The target was a BPL/LPL catalytic domain-containing protein from Gammaproteobacteria: MSALRGDSHAETGLFVAQLQCAHAEQAWIKEQLAAGIEVPQLALVEYLRPALIYGRRGGDEEAARRRAGELGYGLSRRSSGGGAVLTGSWLLGVELLLPHTHALAQLSPVESFRWFGRCWQHVLREQGYASRLADAASIATHNAAAQAAALDWICFAGLGHGELLDTEGRKLLGLAQYRGRAGVLLSAGLLLAATPWEDLEWIHLGQRTLCSTMQQQASAGLAGLQRDLLCQHLVQTLQTDLASAS

The starting binder was a 125-residue nanobody (VHH): EVQLVESGGGVVQPGRSLRLSCAASGFTISDYYHHWVRQAPGKGLEWIGNIDSSGRIYYNPSLKSLVTISRDDSTNTLYLQMNSLRAEDTAIYYCARSNGFYYFVMFGPHGFDYWGKGTLVTVSS

Structure prediction before any mutation:
Amino acid sequence: MSALRGDSHAETGLFVAQLQCAHAEQAWIKEQLAAGIEVPQLALVEYLRPALIYGRRGGDEEAARRRAGELGYGLSRRSSGGGAVLTGSWLLGVELLLPHTHALAQLSPVESFRWFGRCWQHVLREQGYASRLADAASIATHNAAAQAAALDWICFAGLGHGELLDTEGRKLLGLAQYRGRAGVLLSAGLLLAATPWEDLEWIHLGQRTLCSTMQQQASAGLAGLQRDLLCQHLVQTLQTDLASAS
Amino acid sequence: EVQLVESGGGVVQPGRSLRLSCAASGFTISDYYHHWVRQAPGKGLEWIGNIDSSGRIYYNPSLKSLVTISRDDSTNTLYLQMNSLRAEDTAIYYCARSNGFYYFVMFGPHGFDYWGKGTLVTVSS
């Protein structure tokens, strides 16, 4: 409707949902992908209950479920593939679904990652936080280290296009996407604090040793970063960028 | 039954062009996403690009200037045109189908339900 008029692109707006756990996030994704959306959809996720989310590659063993329960973690599987994500208070989750009619849905997968990463970098910079977009050399080095340590099943162990590094060269922002009938879904996780990698290691491997490689690969967050202000600025930035591109 | 059969591979000199075909049977090619993927000796899978069900084409940015993907709905065939071939383009080239797909920055595209057996391209003087 409003997309049929030039000046009314601001009227297409951005629908924003607030979600409180990984289960709600996965349910929201399923619902939105089944719907015929005409307006970009955004979900902001505060992981009030910790959970380990496996993809198809990440294995789904009975032992892992028992160990997750012992530590108070939920355990579930995404319908997608890819690596495992440990969700909790250390992570801000974001899901952005662009309908096929939106100009930014026309970007290639890598261009979409780079666009979304630049949005996040801008938001962080506006709040005084430095970050770097991953370059080819950093991607190669990061992924070689993850593979050598047999950690390439963990999303935050690896690095790719459009993802951000903190000033110490550790992965701060993780990205994924899905492309299907409903449009382009861009998923992001921003590390707000240190992830309890020893819990992930216990759940998956049954070991309680600290994984020093993950501490070198993944950021411990940015000091003083406030989730609510970041979310407000991200929504404002996306409202502007989506309106300008449409 | 669903089948994808690649053809057109072989030995080619550097600087030359080559056109690969992927004949689809058991389904209508325009109802799905179709991908070209390659695997060089000793390396992982590299996504080349795709064509979606509406006919939109997306490329790996590192290969965009070297390749062209097209589709002929009347013959149910997907094509990959490769130009200015180099020794590093030596690989097994696969076509693959999906109904939608996931893309993970570290792992590349996933969610392909059918793959061809591949066709070998060797770029050698």

The site comprised a target strand (Leu175 to Gly180, followed by Arg181), a partly helical stretch (Ala105 to Phe113), and loops around Ser80 and Gly160. In the starting design, the binder's CDR3 formed backbone hydrogen bonds with the strand, CDR1 reached its end, and CDR2 lay against the helical stretch. Residues are numbered sequentially along each chain, not by an antibody scheme. All structures and binding effects were computed, and experiments might show otherwise.

The first step, R56Q in CDR2, was predicted to impair engagement with the target. Binder Arg56 had rested against target Gln106 and formed a hydrogen bond with it. The shorter, neutral glutamine may have lacked the necessary reach or charge, but the variant could not be placed reliably enough to tell. The starting design remained the incumbent.

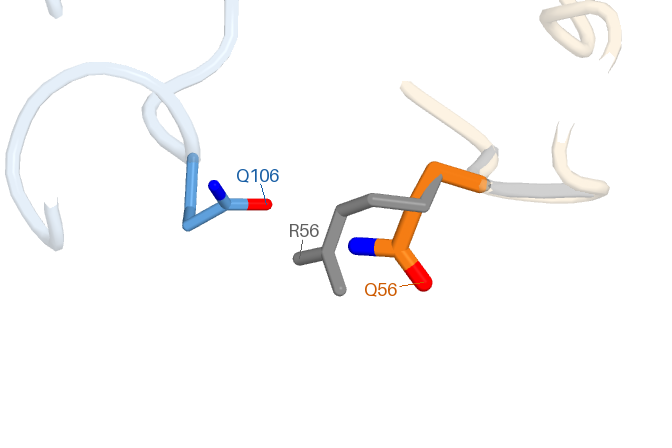
R56Q overlaid on the earlier pose near target Gln106, with the old side chain in gray, the new one in orange and the target in blue. In every panel, a dashed line is a polar contact in that particular model; the description keeps to bonds found in a majority of the models.

Under V105P in CDR3, the modelled interface became far stronger. Binder Pro105 occupied the same patch as the valine, formed by target Phe113, Gly160, Glu163 and Leu175, and binder Tyr103 gained a contact with target Val110. Because proline restricts the backbone while retaining a compact nonpolar surface, it may have held the loop in a shape suited to this patch. The substitution was carried forward.

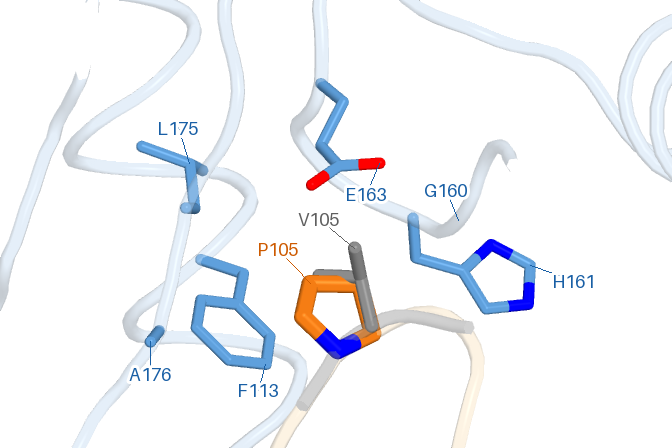
V105P among target Phe113, Gly160, His161, Glu163 and Leu175.

The combined Y103L, F104W and H110Y change in CDR3 seemed to hurt predicted binding severely. In the incumbent, binder Tyr103 contacted target Pro109, Val110 and Phe113 and paired its backbone with that of target Gln177. Binder Phe104 lay against target Gly81, Gly82 and Ala176, while binder His110 only grazed the target. Tryptophan may have been too bulky beside the glycine loop, but no reliable pose emerged and the three effects could not be separated. The incumbent stood.

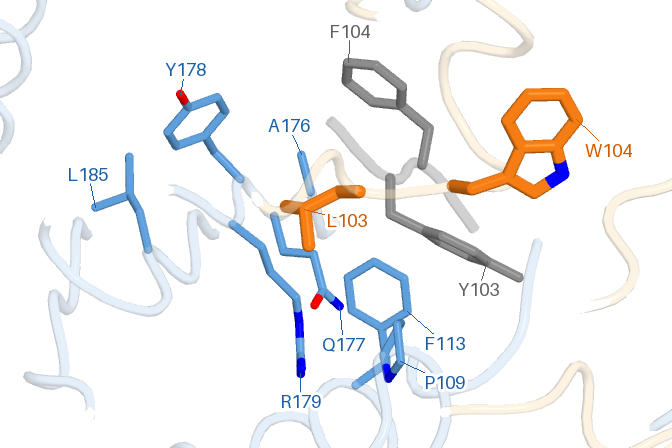
Y103L and F104W overlaid on the earlier pose near target Pro109, Phe113, Ala176 and Gln177.

When the binder took on Y58F in CDR2, its predicted engagement was enhanced. Binder Tyr58 had lain along target Gln106, Leu107, Ser108 and Pro109, and phenylalanine kept these contacts except the one with Pro109. No new contact explained the gain, although removing the hydroxyl may have lowered the cost of shielding the ring from water. This variant became the incumbent.

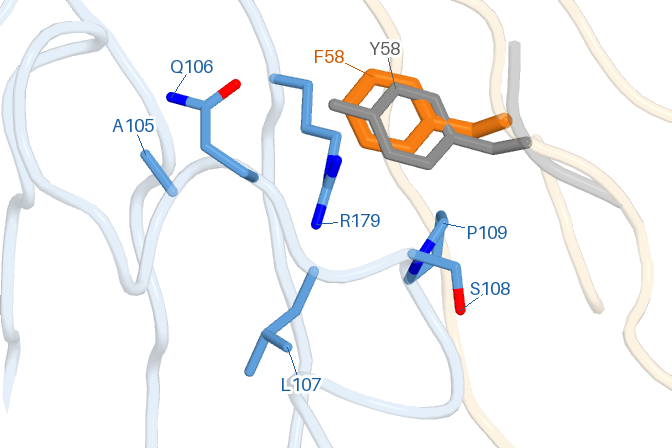
Y58F beside target Gln106, Leu107, Ser108 and Pro109.

Under G100N, F104Y and F107W in CDR3, the computed interface became far weaker. Binder Asn100 settled against target Tyr178, which the glycine had only brushed. Binder Tyr104 kept the phenylalanine's contacts and added hydrogen bonds to target Ser80 and the Gly81 backbone, whereas binder Trp107 largely lost the packing of Phe107 against target Gly82, Gly83 and Asp152. That loss, or reduced backbone freedom at position 100, may have outweighed the new bonds. None of the three was retained.

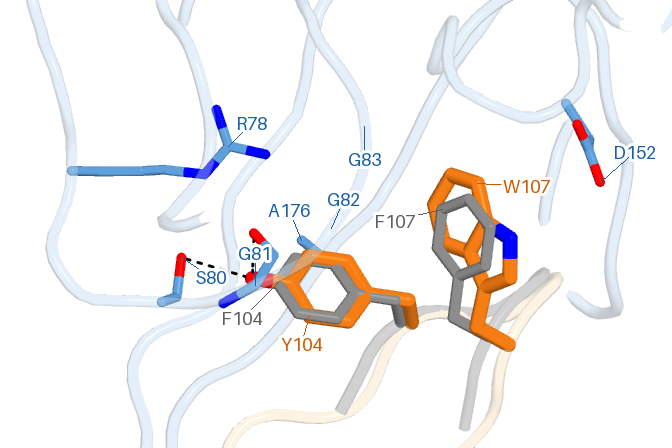
F104Y and F107W near target Ser80, Gly81, Gly82, Gly83 and Asp152.

The S53F change in CDR2 seemed to help predicted binding. Binder Ser53 had made no persistent contact, whereas phenylalanine reached target Arg181, whose long side chain and flat guanidinium group offer a good surface for an aromatic ring. Hydrogen bonds also appeared between the backbone of binder Asp31 and target Arg181, and between binder Tyr102 and target Ser79. The added contacts plausibly explained the gain, and S53F was kept.

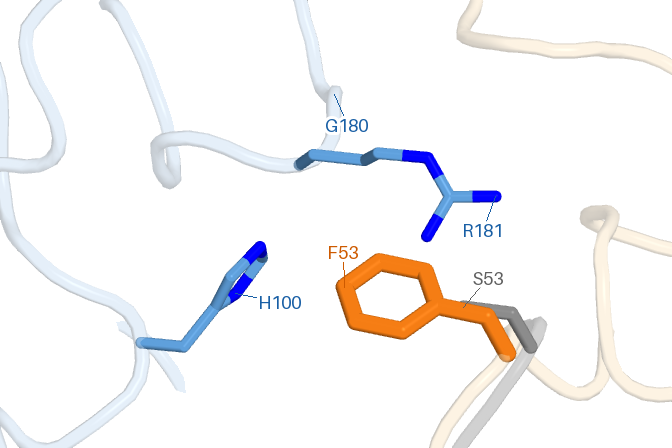
S53F beside target His100, Gly180 and Arg181.

With H34M in CDR1 and Y103V and F104N in CDR3, engagement was predicted to be enhanced. Binder residue 34 had no lasting target contact before or after. Binder Val103 lost the tyrosine's contact with target Val110 but kept Pro109, Phe113 and the backbone pairing with Gln177. Binder Asn104 left target Gly81, Gly82 and Ala176 and only skimmed Phe113.

Elsewhere, binder Pro105 gained a backbone hydrogen bond with target His161. Binder Arg56 and Tyr102 lost hydrogen bonds to target His100 and Ser79, respectively, and binder Met106 left target Gly158. Smaller side chains may have let CDR3 seat more favorably, although no single substitution could be credited. All three were carried forward.

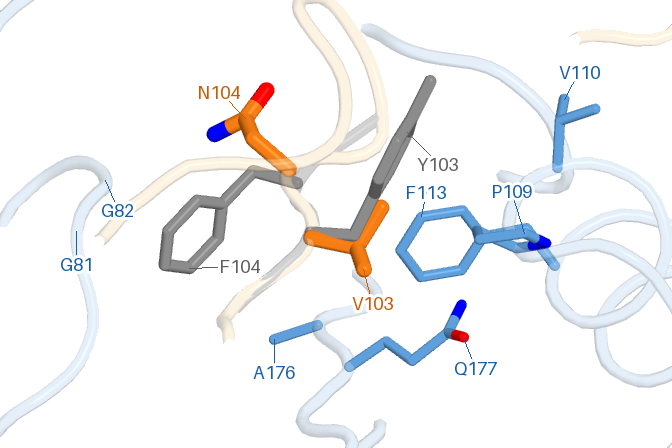
Y103V and F104N near target Gly81, Gly82, Pro109, Phe113 and Gln177.

Under Y102I in CDR3, the modelled interface became much weaker. Binder Tyr102 had fitted against target Ser79, Ser80 and Tyr178. In a shifted pose, isoleucine instead took up target Pro109, Phe113 and Gln177, previously the partners of binder Val103. CDR2 gained contacts, but the hydrogen bonds from binder Tyr33 to target Gly180 and from binder Pro105 to target His161 disappeared. The ring therefore appeared to help keep CDR3 in register with the strand. The incumbent was retained.

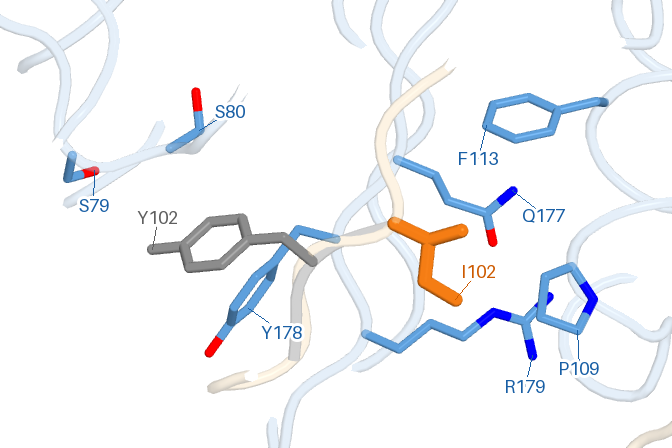
Y102I with target Ser79, Ser80, Pro109, Phe113, Gln177 and Tyr178.

The P105G change seemed to hurt computed binding greatly. Binder Pro105 had nestled against target Phe113, Gly160, Glu163 and Leu175 and bonded to the His161 backbone, whereas glycine held no stable contact. The pose moved, and binder Trp47 and Val103 both lost target Pro109. Glycine probably removed both packing surface and loop rigidity, and it was not adopted.

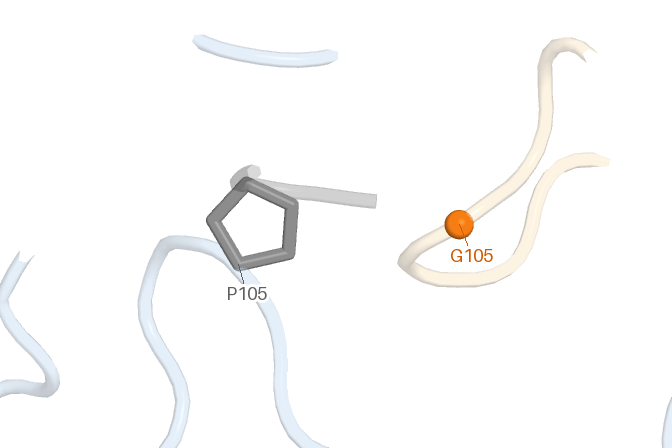
P105G, with the earlier binder overlaid on the variant's pose.

When the binder took on F101D in CDR3, its predicted engagement was severely impaired. Binder Phe101 had lain against target Arg179, with their backbones hydrogen-bonded. In an altered pose, aspartate contacted target Ser80 and bonded to the Gly81 backbone, making no salt bridge with the arginine. Binder Tyr33 switched its hydrogen bond from target Gly180 to Arg179, and binder Asp31 lost its bond to target Arg181. Aromatic packing appeared to suit this position better than an opposite charge, and the incumbent stood.

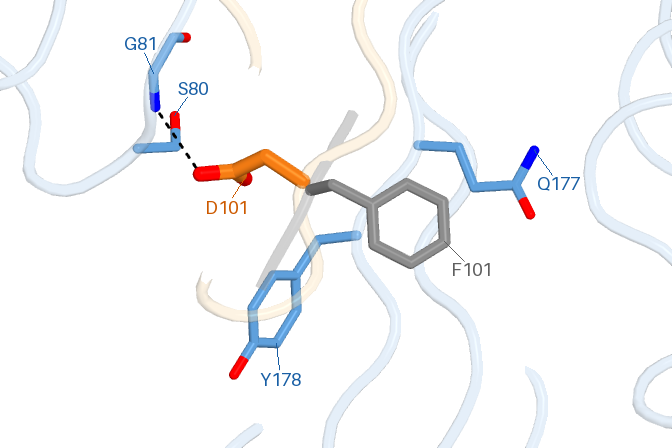
F101D near target Ser80, Gly81, Gln177 and Tyr178, with the earlier binder overlaid on the variant's pose.

Under G100Y, V103H and M106S in CDR3, the interface was predicted to become far weaker. Binder Gly100 had lightly touched the target strand from Tyr178 to Gly180, Val103 had faced nonpolar target Pro109 and Phe113, and Met106 had contacted target Asn143. Added bulk at 100, polarity at 103 or lost reach at 106 could each have contributed, but the variant had no dependable pose to distinguish them. It was set aside.

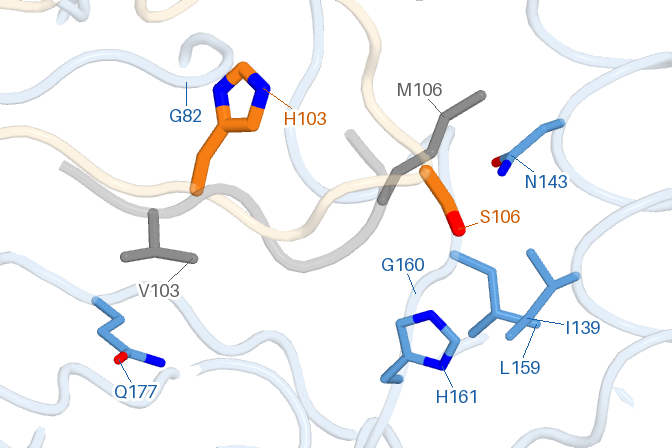
V103H and M106S with target Asn143, Leu159, Gly160, His161 and Gln177.

The F53R change seemed to hurt modelled binding. Binder Arg53 still lay against target Arg181, but it brought two positive charges together, and the backbone bond from binder Asp31 to that residue was lost. Repulsion probably outweighed a new hydrogen bond and packing between binder Arg56 and target Gln106. The incumbent kept Phe53.

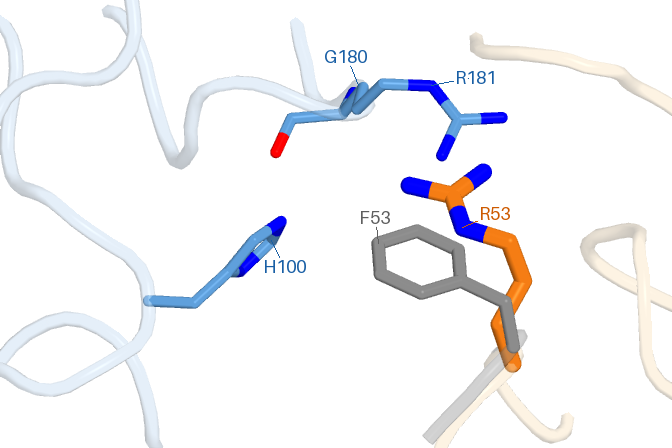
F53R beside target His100, Gly180 and Arg181.

With F58L, predicted engagement was roughly preserved. Binder Phe58 had rested on target Gln106 and Leu107, whereas leucine made only glancing contacts with these and nearby residues. Together with Y58F, this suggested that nonpolar character mattered more here than close ring packing. The incumbent was unchanged.

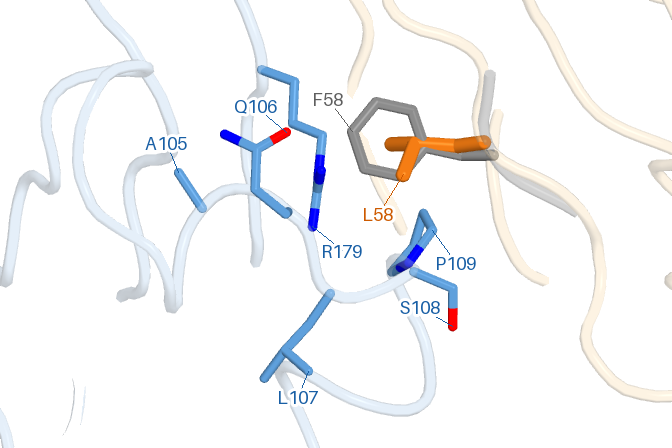
F58L beside target Gln106, Leu107, Ser108, Pro109 and Arg179.

Under F53Y, the computed interface became neither appreciably stronger nor weaker. Binder Tyr53 kept the ring's contact with target Arg181 and added a hydrogen bond to its backbone. The shared ring probably supplied the benefit, with the new bond perhaps only replacing the hydroxyl's bonds to water. The substitution was not carried forward.

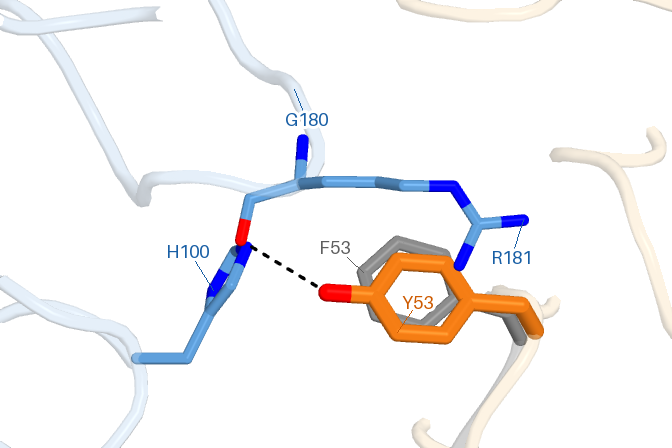
F53Y beside target His100, Gly180 and Arg181.

The combined F58Y, Y102F and V103T change seemed to hurt predicted binding substantially. Binder Tyr58 added a hydrogen bond to target Gln106, as did binder Arg56, and binder Phe102 kept the tyrosine's contacts. Binder Thr103 remained paired with target Gln177 but lost Pro109, and the backbone bond between binder Pro105 and target His161 disappeared. F58Y reversed an earlier gain, and threonine's hydroxyl may have suited the nonpolar patch poorly, but the individual contributions were unresolved. The incumbent was retained.

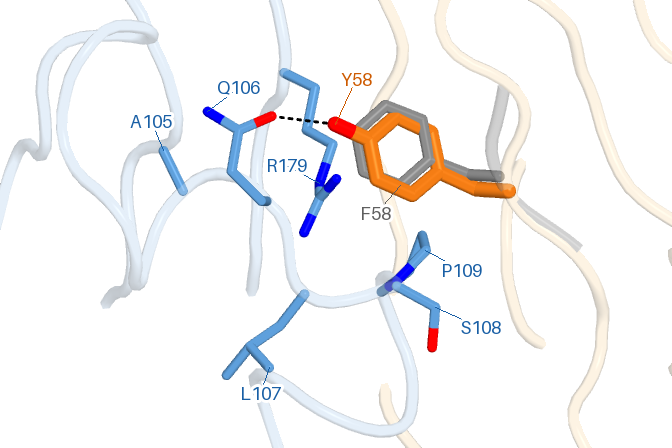
F58Y beside target Gln106, Leu107, Ser108 and Pro109.

The best design overall carried H34M, S53F, Y58F, Y103V, F104N and V105P. It was predicted to bind far better than the start, and its interface was modelled with confidence.

Its sequence was: EVQLVESGGGVVQPGRSLRLSCAASGFTISDYYMHWVRQAPGKGLEWIGNIDFSGRIFYNPSLKSLVTISRDDSTNTLYLQMNSLRAEDTAIYYCARSNGFYVNPMFGPHGFDYWGKGTLVTVSS

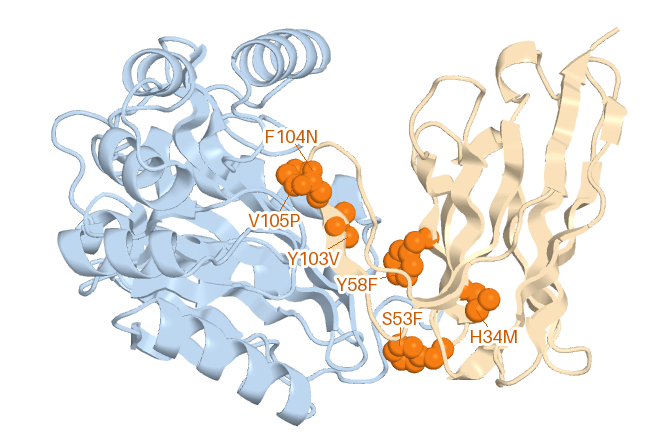
The final complex, with the target in pale blue, the binder in pale orange and the side chains that differ from the start as orange spheres.

Overall, the predictions favored a CDR3 held in register with the target strand, with the backbones of binder residues 101 and 103 paired to target Arg179 and Gln177. They favored aromatic side chains at binder positions 101 and 102, and proline at 105 against target Phe113 and Leu175. Valine at 103 and asparagine at 104 were supported only as part of a combination. In CDR2, the preferred residues were phenylalanine or tyrosine at 53 against target Arg181, arginine at 56, and phenylalanine or leucine at 58. Binder Asp31 and Tyr33 bonded at the end of the strand, while framework Trp47 and Pro61 rested on the helical stretch.

The predictions argued against glycine at binder position 105, removal of the ring at 101 or 102, positive charge at 53 and glutamine at 56. Larger residues at 100 or 104 and histidine or threonine at 103 were also disfavored, less certainly because they were tried only in combinations. Extra side-chain hydrogen bonds were not, by themselves, a reliable sign of stronger predicted binding.